The target was an MmcQ/YjbR family DNA-binding protein from Actinomycetes, with this sequence: MPHALDGVVPAVGGGHTDGMADFADIDAIARTLPDSEDGVEGHRGGRAWRAAKGMYAWERPASKTDLAQLAERGRAWPDGVVIGVRVDGAEGKAEVLAAYDDVTFDIPHFEGYPAVLVRLDDIDVDRLRELVVDSWMLRTTATHRKEWAAASGH

The site was a mostly helical surface that mixed charged and nonpolar side chains and ran out to the target's C-terminal tail. The binder was a nanobody, numbered here sequentially along its chain rather than by an antibody scheme, and it started as: QVQLVESGGGLVQAGGSLRLSCAASGYTFDDYSMGWFRQAPGKEREGVAAMNLAFDLILYADSVKGRFTISRDKGKNTVYLQMDSLKPEDTATYYCAASRIFSLSGAWAHWGQGTQVTVSS

Here is the predicted structure of the unmutated complex.
């Protein structure tokens, strides 16, 4: 009979080696955010994190249509886990895509939609925190933003 | 187009005060985060203070909390940084910045030219 305890992977708990991120890092960030729920089923049963106004981070796998549209443009869906985050309108989207151009991207399906996609396995935890917290601020209430600022010593 | 011009830097004795100003044009203040960053020779640029009116939030770096105050003049397109109880380690070039991003990072979109602050011991 195999022993289940020997199957536990300790490295999963920290979610970073070399400073690159995974879902455990999003979970850790989310625990610092008021008005945050996780464990809600996201797109196609993936992971999702939401606040009062909706999802602020979510696992976003490619659809067949996404793959075809990117292929027509000479692009491929990146390897690894992809998540979505919200951005502050068209102007905020353009700023994020430019500033995080090594780890964020857009797709035809997201045209006109205030969100970007993030290559989770390639982004460091500090920049992930920046994107996730800014998205949460857009999806929470003024009361919870002030609660967060007070708890963070600001 | 957003343009930012800092002023008010200079030389001051430790324990003294300075007030930096940032004149902004080309946008409405209410749509942007406004912030102050600083860079000492040989160091990475760091966030000092930020404000966002839509979120009704102000943030400070731990190293300046209680000594520095970010504010704005509602009738003018100007953001200020009041710096009190200055220390030699506050010596740096101070930059005004504006962005639709709020997190204090070097990734903000618009930057001024900078103003030098030197604090002598």
């Amino acid at each position: 009979m195999p022993h289940a305890l020997d199957g536990v992977v300790p490295a999963v708990g920290g979610g970073h080696t070399d400073g690159m991120a995974d879902f455990a890092d999003i979970d850790a960030i989310a625990r610092t955010l008021p008005d945050s729920e996780d464990g809600v089923e996201g797109h196609r049963g993936g992971r999702a994190w939401r606040a009062a106004k909706g999802m602020y981070a979510w696992e976003r796998p490619a659809s067949k249509t996404d793959l075809a549209q990117l292929a027509e443009r000479g692009r491929a869906w990146p390897d690894g886990v992809v998540i979505g985050v919200r951005v502050d309108g068209a102007e905020g989207k353009a700023e994020v895509l430019a500033a995080y151009d090594d780890v964020t991207f857009d797709i035809p399906h997201f045209e006109g939609y205030p969100a970007v996609l993030v290559r989770l396995d390639d982004i460091d935890v500090d920049r992930l925190r920046e994107l996730v917290v800014d998205s949460w601020m857009l999806r929470t209430t003024a009361t919870h933003r002030k609660e967060w600022a007070a708890a963070s010593g600001h | 187009q957003v343009q930012l011009v800092e002023s008010g830097g200079g030389l001051v004795q430790a324990g003294g005060s300075l007030r930096l100003s940032c004149a902004a044009s080309g946008y409405t203040f209410d749509d942007y985060s406004m912030g102050w960053f600083r860079q000492a020779p040989g160091k990475e640029r760091e966030g000092v203070a930020a404000m966002n009116l839509a979120f009704d939030l102000i943030l400070y770096a731990d190293s300046v909390k209680g000594r520095f105050t970010i504010s704005r003049d509602k009738g003018k397109n100007t953001v200020y940084l009041q710096m009190d109880s200055l220390k030699p380690e506050d010596t740096a070039t101070y930059y005004c910045a504006a962005s639709r991003i709020f997190s204090l990072s070097g990734a903000w979109a618009h930057w001024g030219q900078g103003t030098q602050v030197t604090v002598s011991s």

The nanobody's CDR3 lay across the target's acidic D88, E91, E95, E130 and D134, while CDR2 met the target's M137, L138, R145, K146 and W148. All structures and binding outcomes described here were computed, not measured.

Step 1 made the edits Y32E and S99H. Binder Y32, in CDR1, had only grazed target E91 and E95, while S99, in CDR3, had hydrogen-bonded to E95. The variant was far inferior to the start by the score. It had no reliable pose, but a glutamate beside two acids could have been repelled, and histidine may have been too bulky for the serine's place.

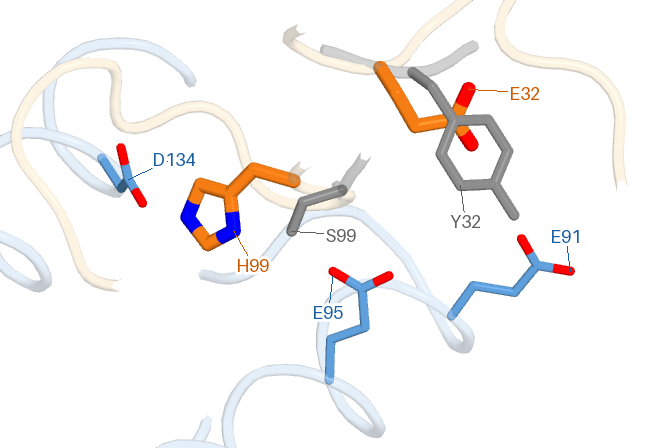
S99H and Y32E near target E91, E95 and D134, with old side chains gray, new ones orange and target residues blue. Dashes in these pictures mark polar contacts in a single prediction; only those that persist from model to model count as bonds in the text.

Step 2 combined F55P, S99Y and R100P. Binder F55, in CDR2, had rested on target M137, L138 and R145. Binder R100 had formed salt bridges with target D88 and E91, and its backbone had joined S99 in hydrogen-bonding to E95. By the score this was far inferior, and no dependable placement emerged. Proline lacks both a charge and a backbone NH, so R100P was a plausible cause, though not an isolated one.

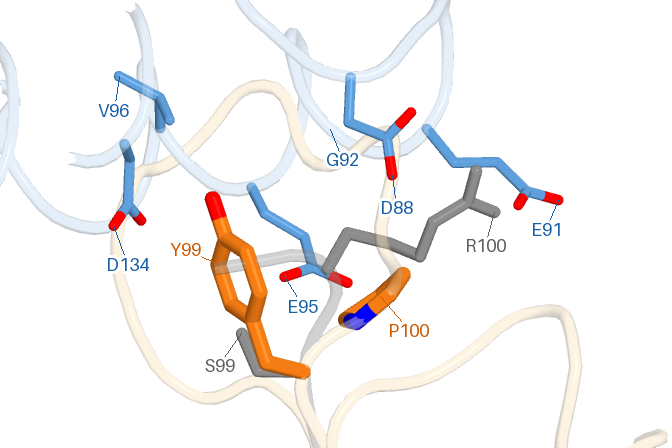
R100P and S99Y, overlaid on the earlier pose, near target D88, E91 and E95.

Step 3 put F55L, I58N and L59P into CDR2. F55 had covered target M137, L138 and R145, I58 had no lasting contact, and L59 had leaned on target W148 and H154. The result was far inferior by the score. In a shifted pose, L55 held only R145, N58 and P59 had no steady partners, and binder F102 gained target D88 and L138. Lost CDR2 packing, or a strand distorted by proline, may have outweighed that gain.

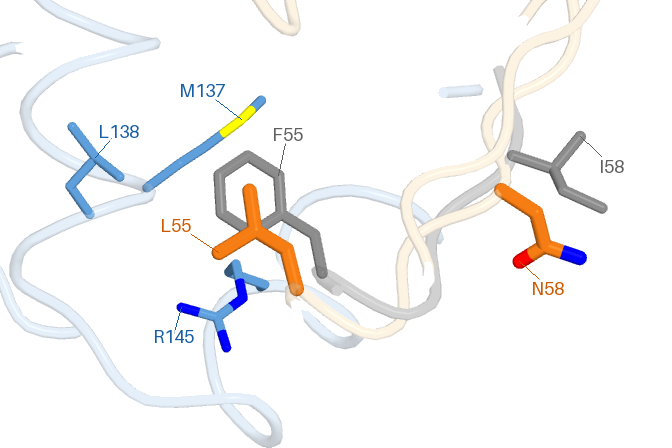
F55L and I58N, shown with target M137, L138 and R145.

Step 4 tried I58Y, L59T and A107I. Binder I58 had been free of steady contacts, L59 had met target W148 and H154, and A107, in CDR3, had touched target Y100. This too proved far inferior by the score. T59 hydrogen-bonded to H154 but left W148, Y58 brushed H154, and I107 sat on target A99. Binder D56 also lost its salt bridge to target K146, and binder S103 its backbone bond to D134. Threonine was probably a poor substitute for leucine against a tryptophan ring.

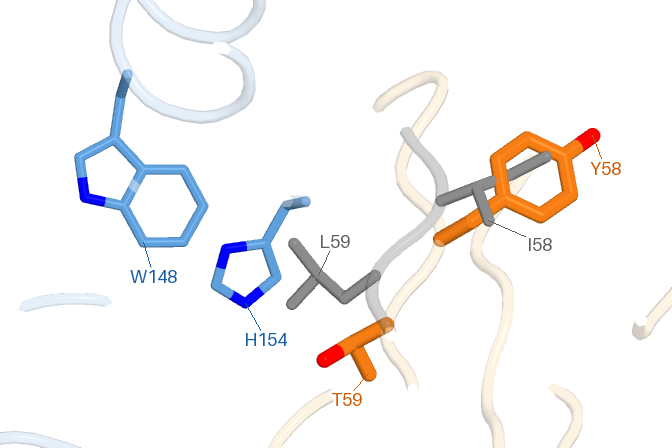
L59T and I58Y beside target W148 and H154.

Step 5 brought R100K and S103N into CDR3. R100 had bridged to target D88 and E91, and S103 had hydrogen-bonded to target D134 and the E130 backbone. The pair was superior by the score and became the running best. K100 kept the packing, the D88 salt bridge and the backbone bond to E95, but not the E91 bridge. N103 lay against E130 and bonded to D134. With polar contacts lost rather than added, the interface did not explain the gain.

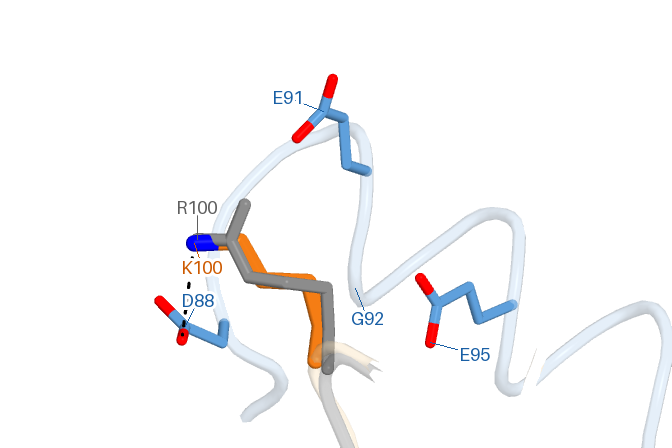
R100K among target D88, E91, G92 and E95.

Step 6 paired F55V with S99R. Binder F55 had contacted target M137, L138 and R145, now with a backbone bond to R145, and S99 had bonded to target E95. Against the new running best, the variant was far inferior by the score and could not be placed reliably. Arginine suited the nearby acid in charge, so its size may have been the trouble, as suspected of histidine there, though the valine could also have contributed.

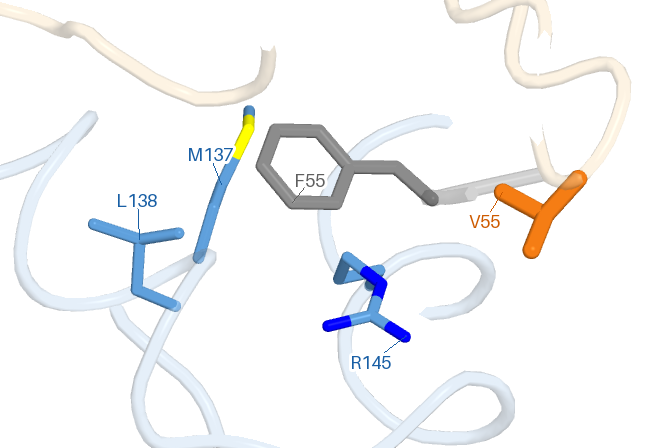
F55V, overlaid on the earlier pose, by target M137, L138 and R145.

Step 7 introduced L57M and N103Y. Binder L57, in CDR2, had nestled among target M137, R145, K146 and W148, and N103 had engaged target E130 and D134. The score was about level, and neither edit was carried forward. M57 lost M137, while Y103 added target V133 and bonded to D134 through its backbone. A small loss and a small gain may have cancelled.

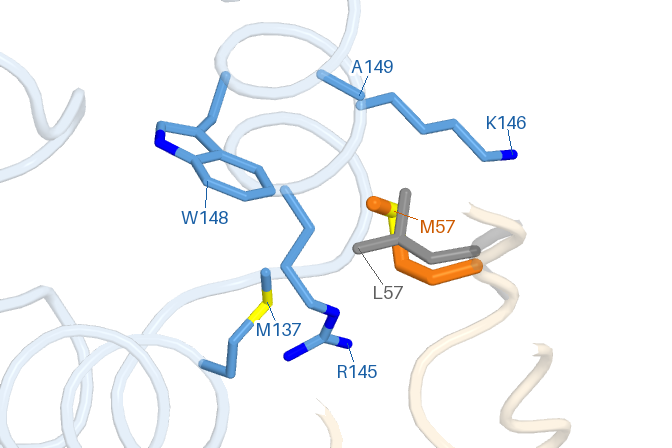
L57M amid target M137, R145, K146 and W148.

Step 8 consisted of Y32W and L57D. In the running best, Y32 had hydrogen-bonded to target E91, and L57 had lain against the patch around target M137 and W148. A far inferior score followed, with no trustworthy pose. Tryptophan removed the tyrosine hydroxyl, and aspartate put a charge against largely nonpolar surface. Either could have been costly.

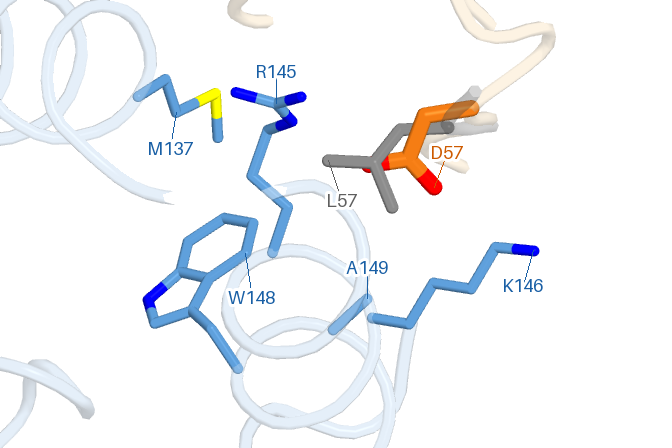
L57D, overlaid on the earlier pose, near target M137, R145, K146 and W148.

Step 9 made K100E and A109K in CDR3. K100 had formed a salt bridge with target D88, and A109 had rested on target E95. By the score, the variant was far inferior. No pose was predicted with confidence, but charge reversal among D88, E91 and E95 was a likely cause, one that a lysine at 109 evidently did not offset.

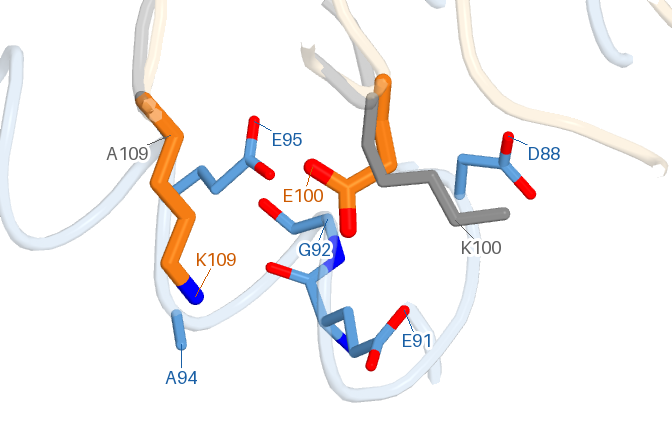
K100E and A109K, overlaid on the earlier pose, near target D88, E91 and E95.

Step 10 grouped F55I, I101K and A109S. Binder F55 had covered target M137, L138 and R145, I101 in CDR3 had touched target V96, and A109 had touched E95. The design roughly tied the running best by the score and was not kept. The pose moved, with K101 reaching target Y100 and forming a salt bridge to D134, and S109 hydrogen-bonding to E95. I55 retained only R145, while binder F102 gained packing on D134 and L138. The CDR3 gains may have balanced thinner CDR2 packing.

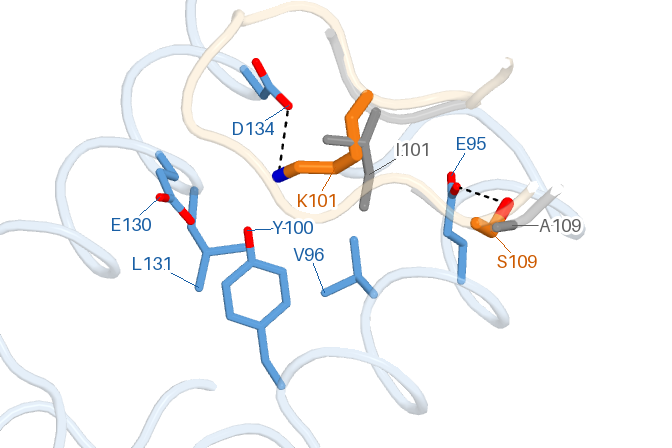
I101K and A109S with target E95, V96, Y100 and D134.

Step 11 applied Y32R, L57W and S105Q. Binder Y32 had bonded to target E91, L57 had sat among target M137, R145, K146 and W148, and S105 in CDR3 had skimmed target E130. The outcome was far inferior by the score, and the placement was uncertain. Tryptophan may have overfilled a space that had accepted leucine and methionine, although the edits could not be separated.

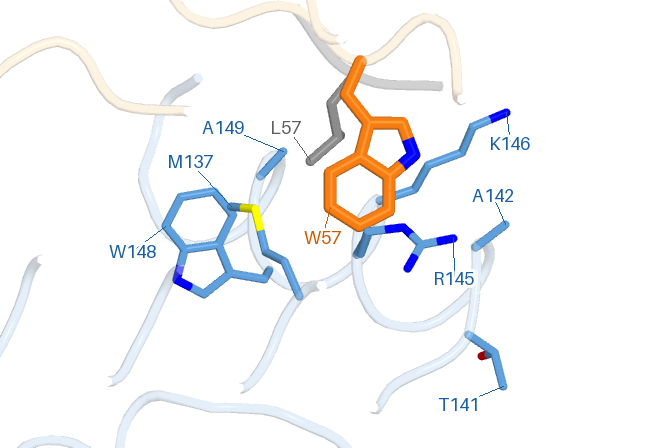
L57W, overlaid on the earlier pose, among target M137, R145, K146 and W148.

Step 12 combined D30S, A54R and F55I. Binder D30, in CDR1, had no steady partner, A54 in CDR2 had just reached target R145, and F55 had lain on target M137, L138 and R145. This design was superior by the score, and all three edits entered the running best. In a shifted pose, R54 formed a salt bridge with target D88, I55 held R145, and S30 stayed out of contact. Framework residues D62 and K65 made new hydrogen bonds to the backbone of the target's tail, while L57 and L59 lost some packing. The added charge pair and tail contacts were plausible reasons for the gain.

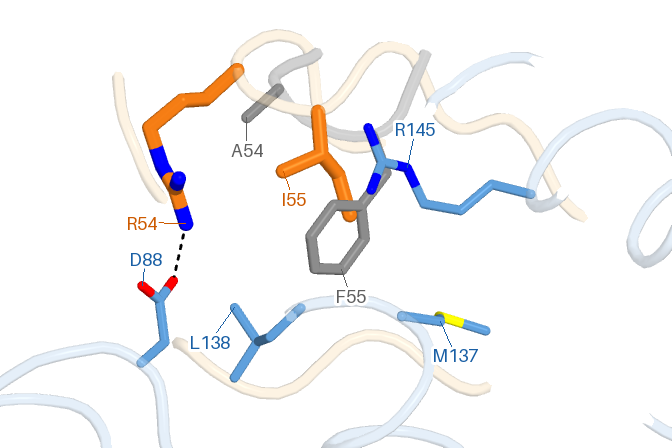
F55I and A54R beside target D88, M137, L138 and R145.

Step 13 put K100D, S105N and G106I into CDR3. K100 had paired with target D88, S105 and G106 had both brushed target E130, and G106 also target Y100. The variant came out far inferior by the score, without a credible pose. As in step 9, an acid at 100 probably met repulsion, and replacing glycine may also have strained the loop.

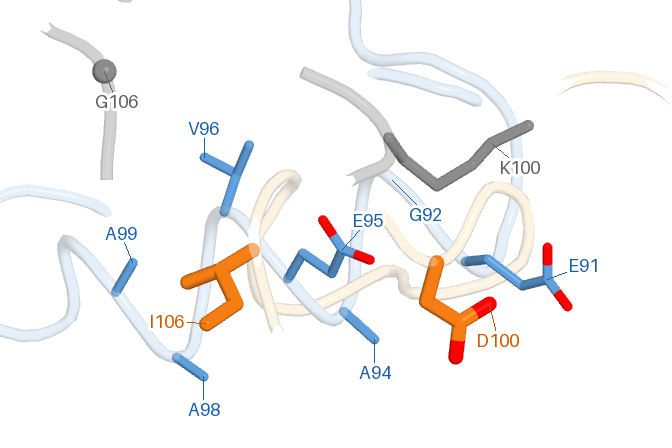
K100D and G106I, overlaid on the earlier pose, near target E91, E95, V96 and A99.

Step 14 made I101K, N103Y and L104M, all in CDR3. I101 had only faint contact with target E95, V96 and D134, N103 had hydrogen-bonded to target E130 and D134, and L104 had no regular contact. By the score the result was superior, and it became the running best. K101 formed a salt bridge with D134 and a hydrogen bond with target Y100. Y103 spread over target R129, E130, V133 and W148, keeping the backbone bond to D134, while M104 found no partner. Charge pairing and broader aromatic packing probably helped. I101K and N103Y had each appeared in a level result earlier, so any benefit may have depended on their companion edits or the shifted pose.

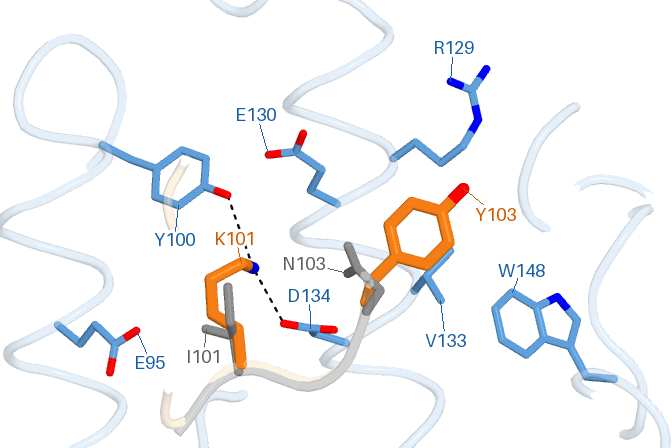
N103Y and I101K with target Y100, R129, E130, V133, D134 and W148.

Step 15 paired Y27L with F102Y. Binder Y27, in CDR1, had hydrogen-bonded to target E91, and F102 in CDR3 had pressed against target D88, D134, M137 and L138. The pair was far inferior by the score and yielded no reliable pose. Leucine could not supply the hydroxyl for E91, and an extra hydroxyl at 102 may have fitted poorly against M137 and L138.

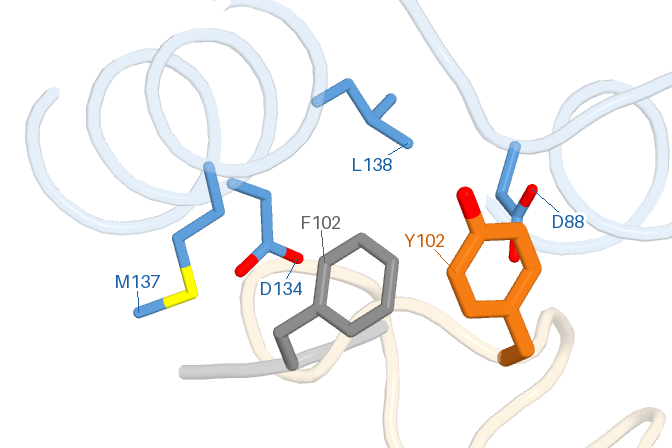
F102Y, overlaid on the earlier pose, by target D88, D134, M137 and L138.

Step 16 tried Y27F, S99D and F102M. Binder Y27 and S99 had bonded to target E91 and E95 respectively, and F102 had contacted target D88, D134, M137 and L138. The score was far inferior to that of the running best. F27 lost E91, and D99 placed its negative charge near E95, whereas M102 kept all its partners but D88. Binder K101 lost its bonds to target Y100 and D134, and A109 its bond to E95. Repulsion at 99 and the missing hydroxyl at 27 seemed the likeliest causes.

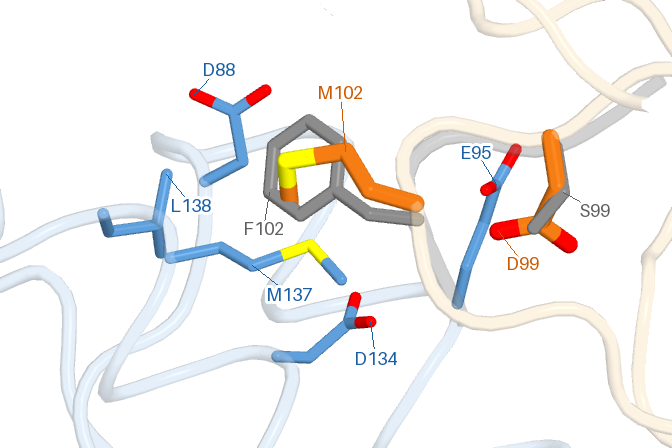
F102M and S99D near target D88, E95, D134, M137 and L138.

The overall best was the design from step 14, which carried D30S, A54R, F55I, R100K, I101K, S103Y (by way of asparagine) and L104M. It was far superior to the start by the score, and its interface was predicted with confidence. Its sequence was: QVQLVESGGGLVQAGGSLRLSCAASGYTFSDYSMGWFRQAPGKEREGVAAMNLRIDLILYADSVKGRFTISRDKGKNTVYLQMDSLKPEDTATYYCAASKKFYMSGAWAHWGQGTQVTVSS

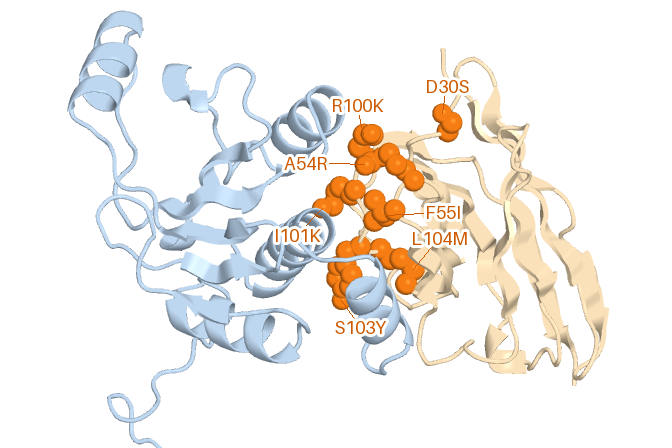
The whole final complex, with the target pale blue, the binder pale orange and side chains that differ from the start as orange spheres.

Because edits always came in groups, the preferences at single positions remained inferences. The predictions favored positive side chains facing the target's acids, with binder R54 and K100 at D88 and binder K101 at D134. They also favored neutral hydrogen-bond donors, namely Y27 at target E91 and a small S99 at target E95. Aromatic packing came from F102 on target M137 and L138 and from Y103 on target V133 and W148. In CDR2, medium-sized nonpolar residues suited positions 55, 57 and 59, alongside D56 paired with target K146, while framework D62 and K65 held the target's tail. The predictions disfavored designs with an acid at 32, 57, 99 or 100, a bulky residue at 99, tryptophan at 57, proline at 55, 59 or 100, or a replacement for Y27, Y32, L59 or F102.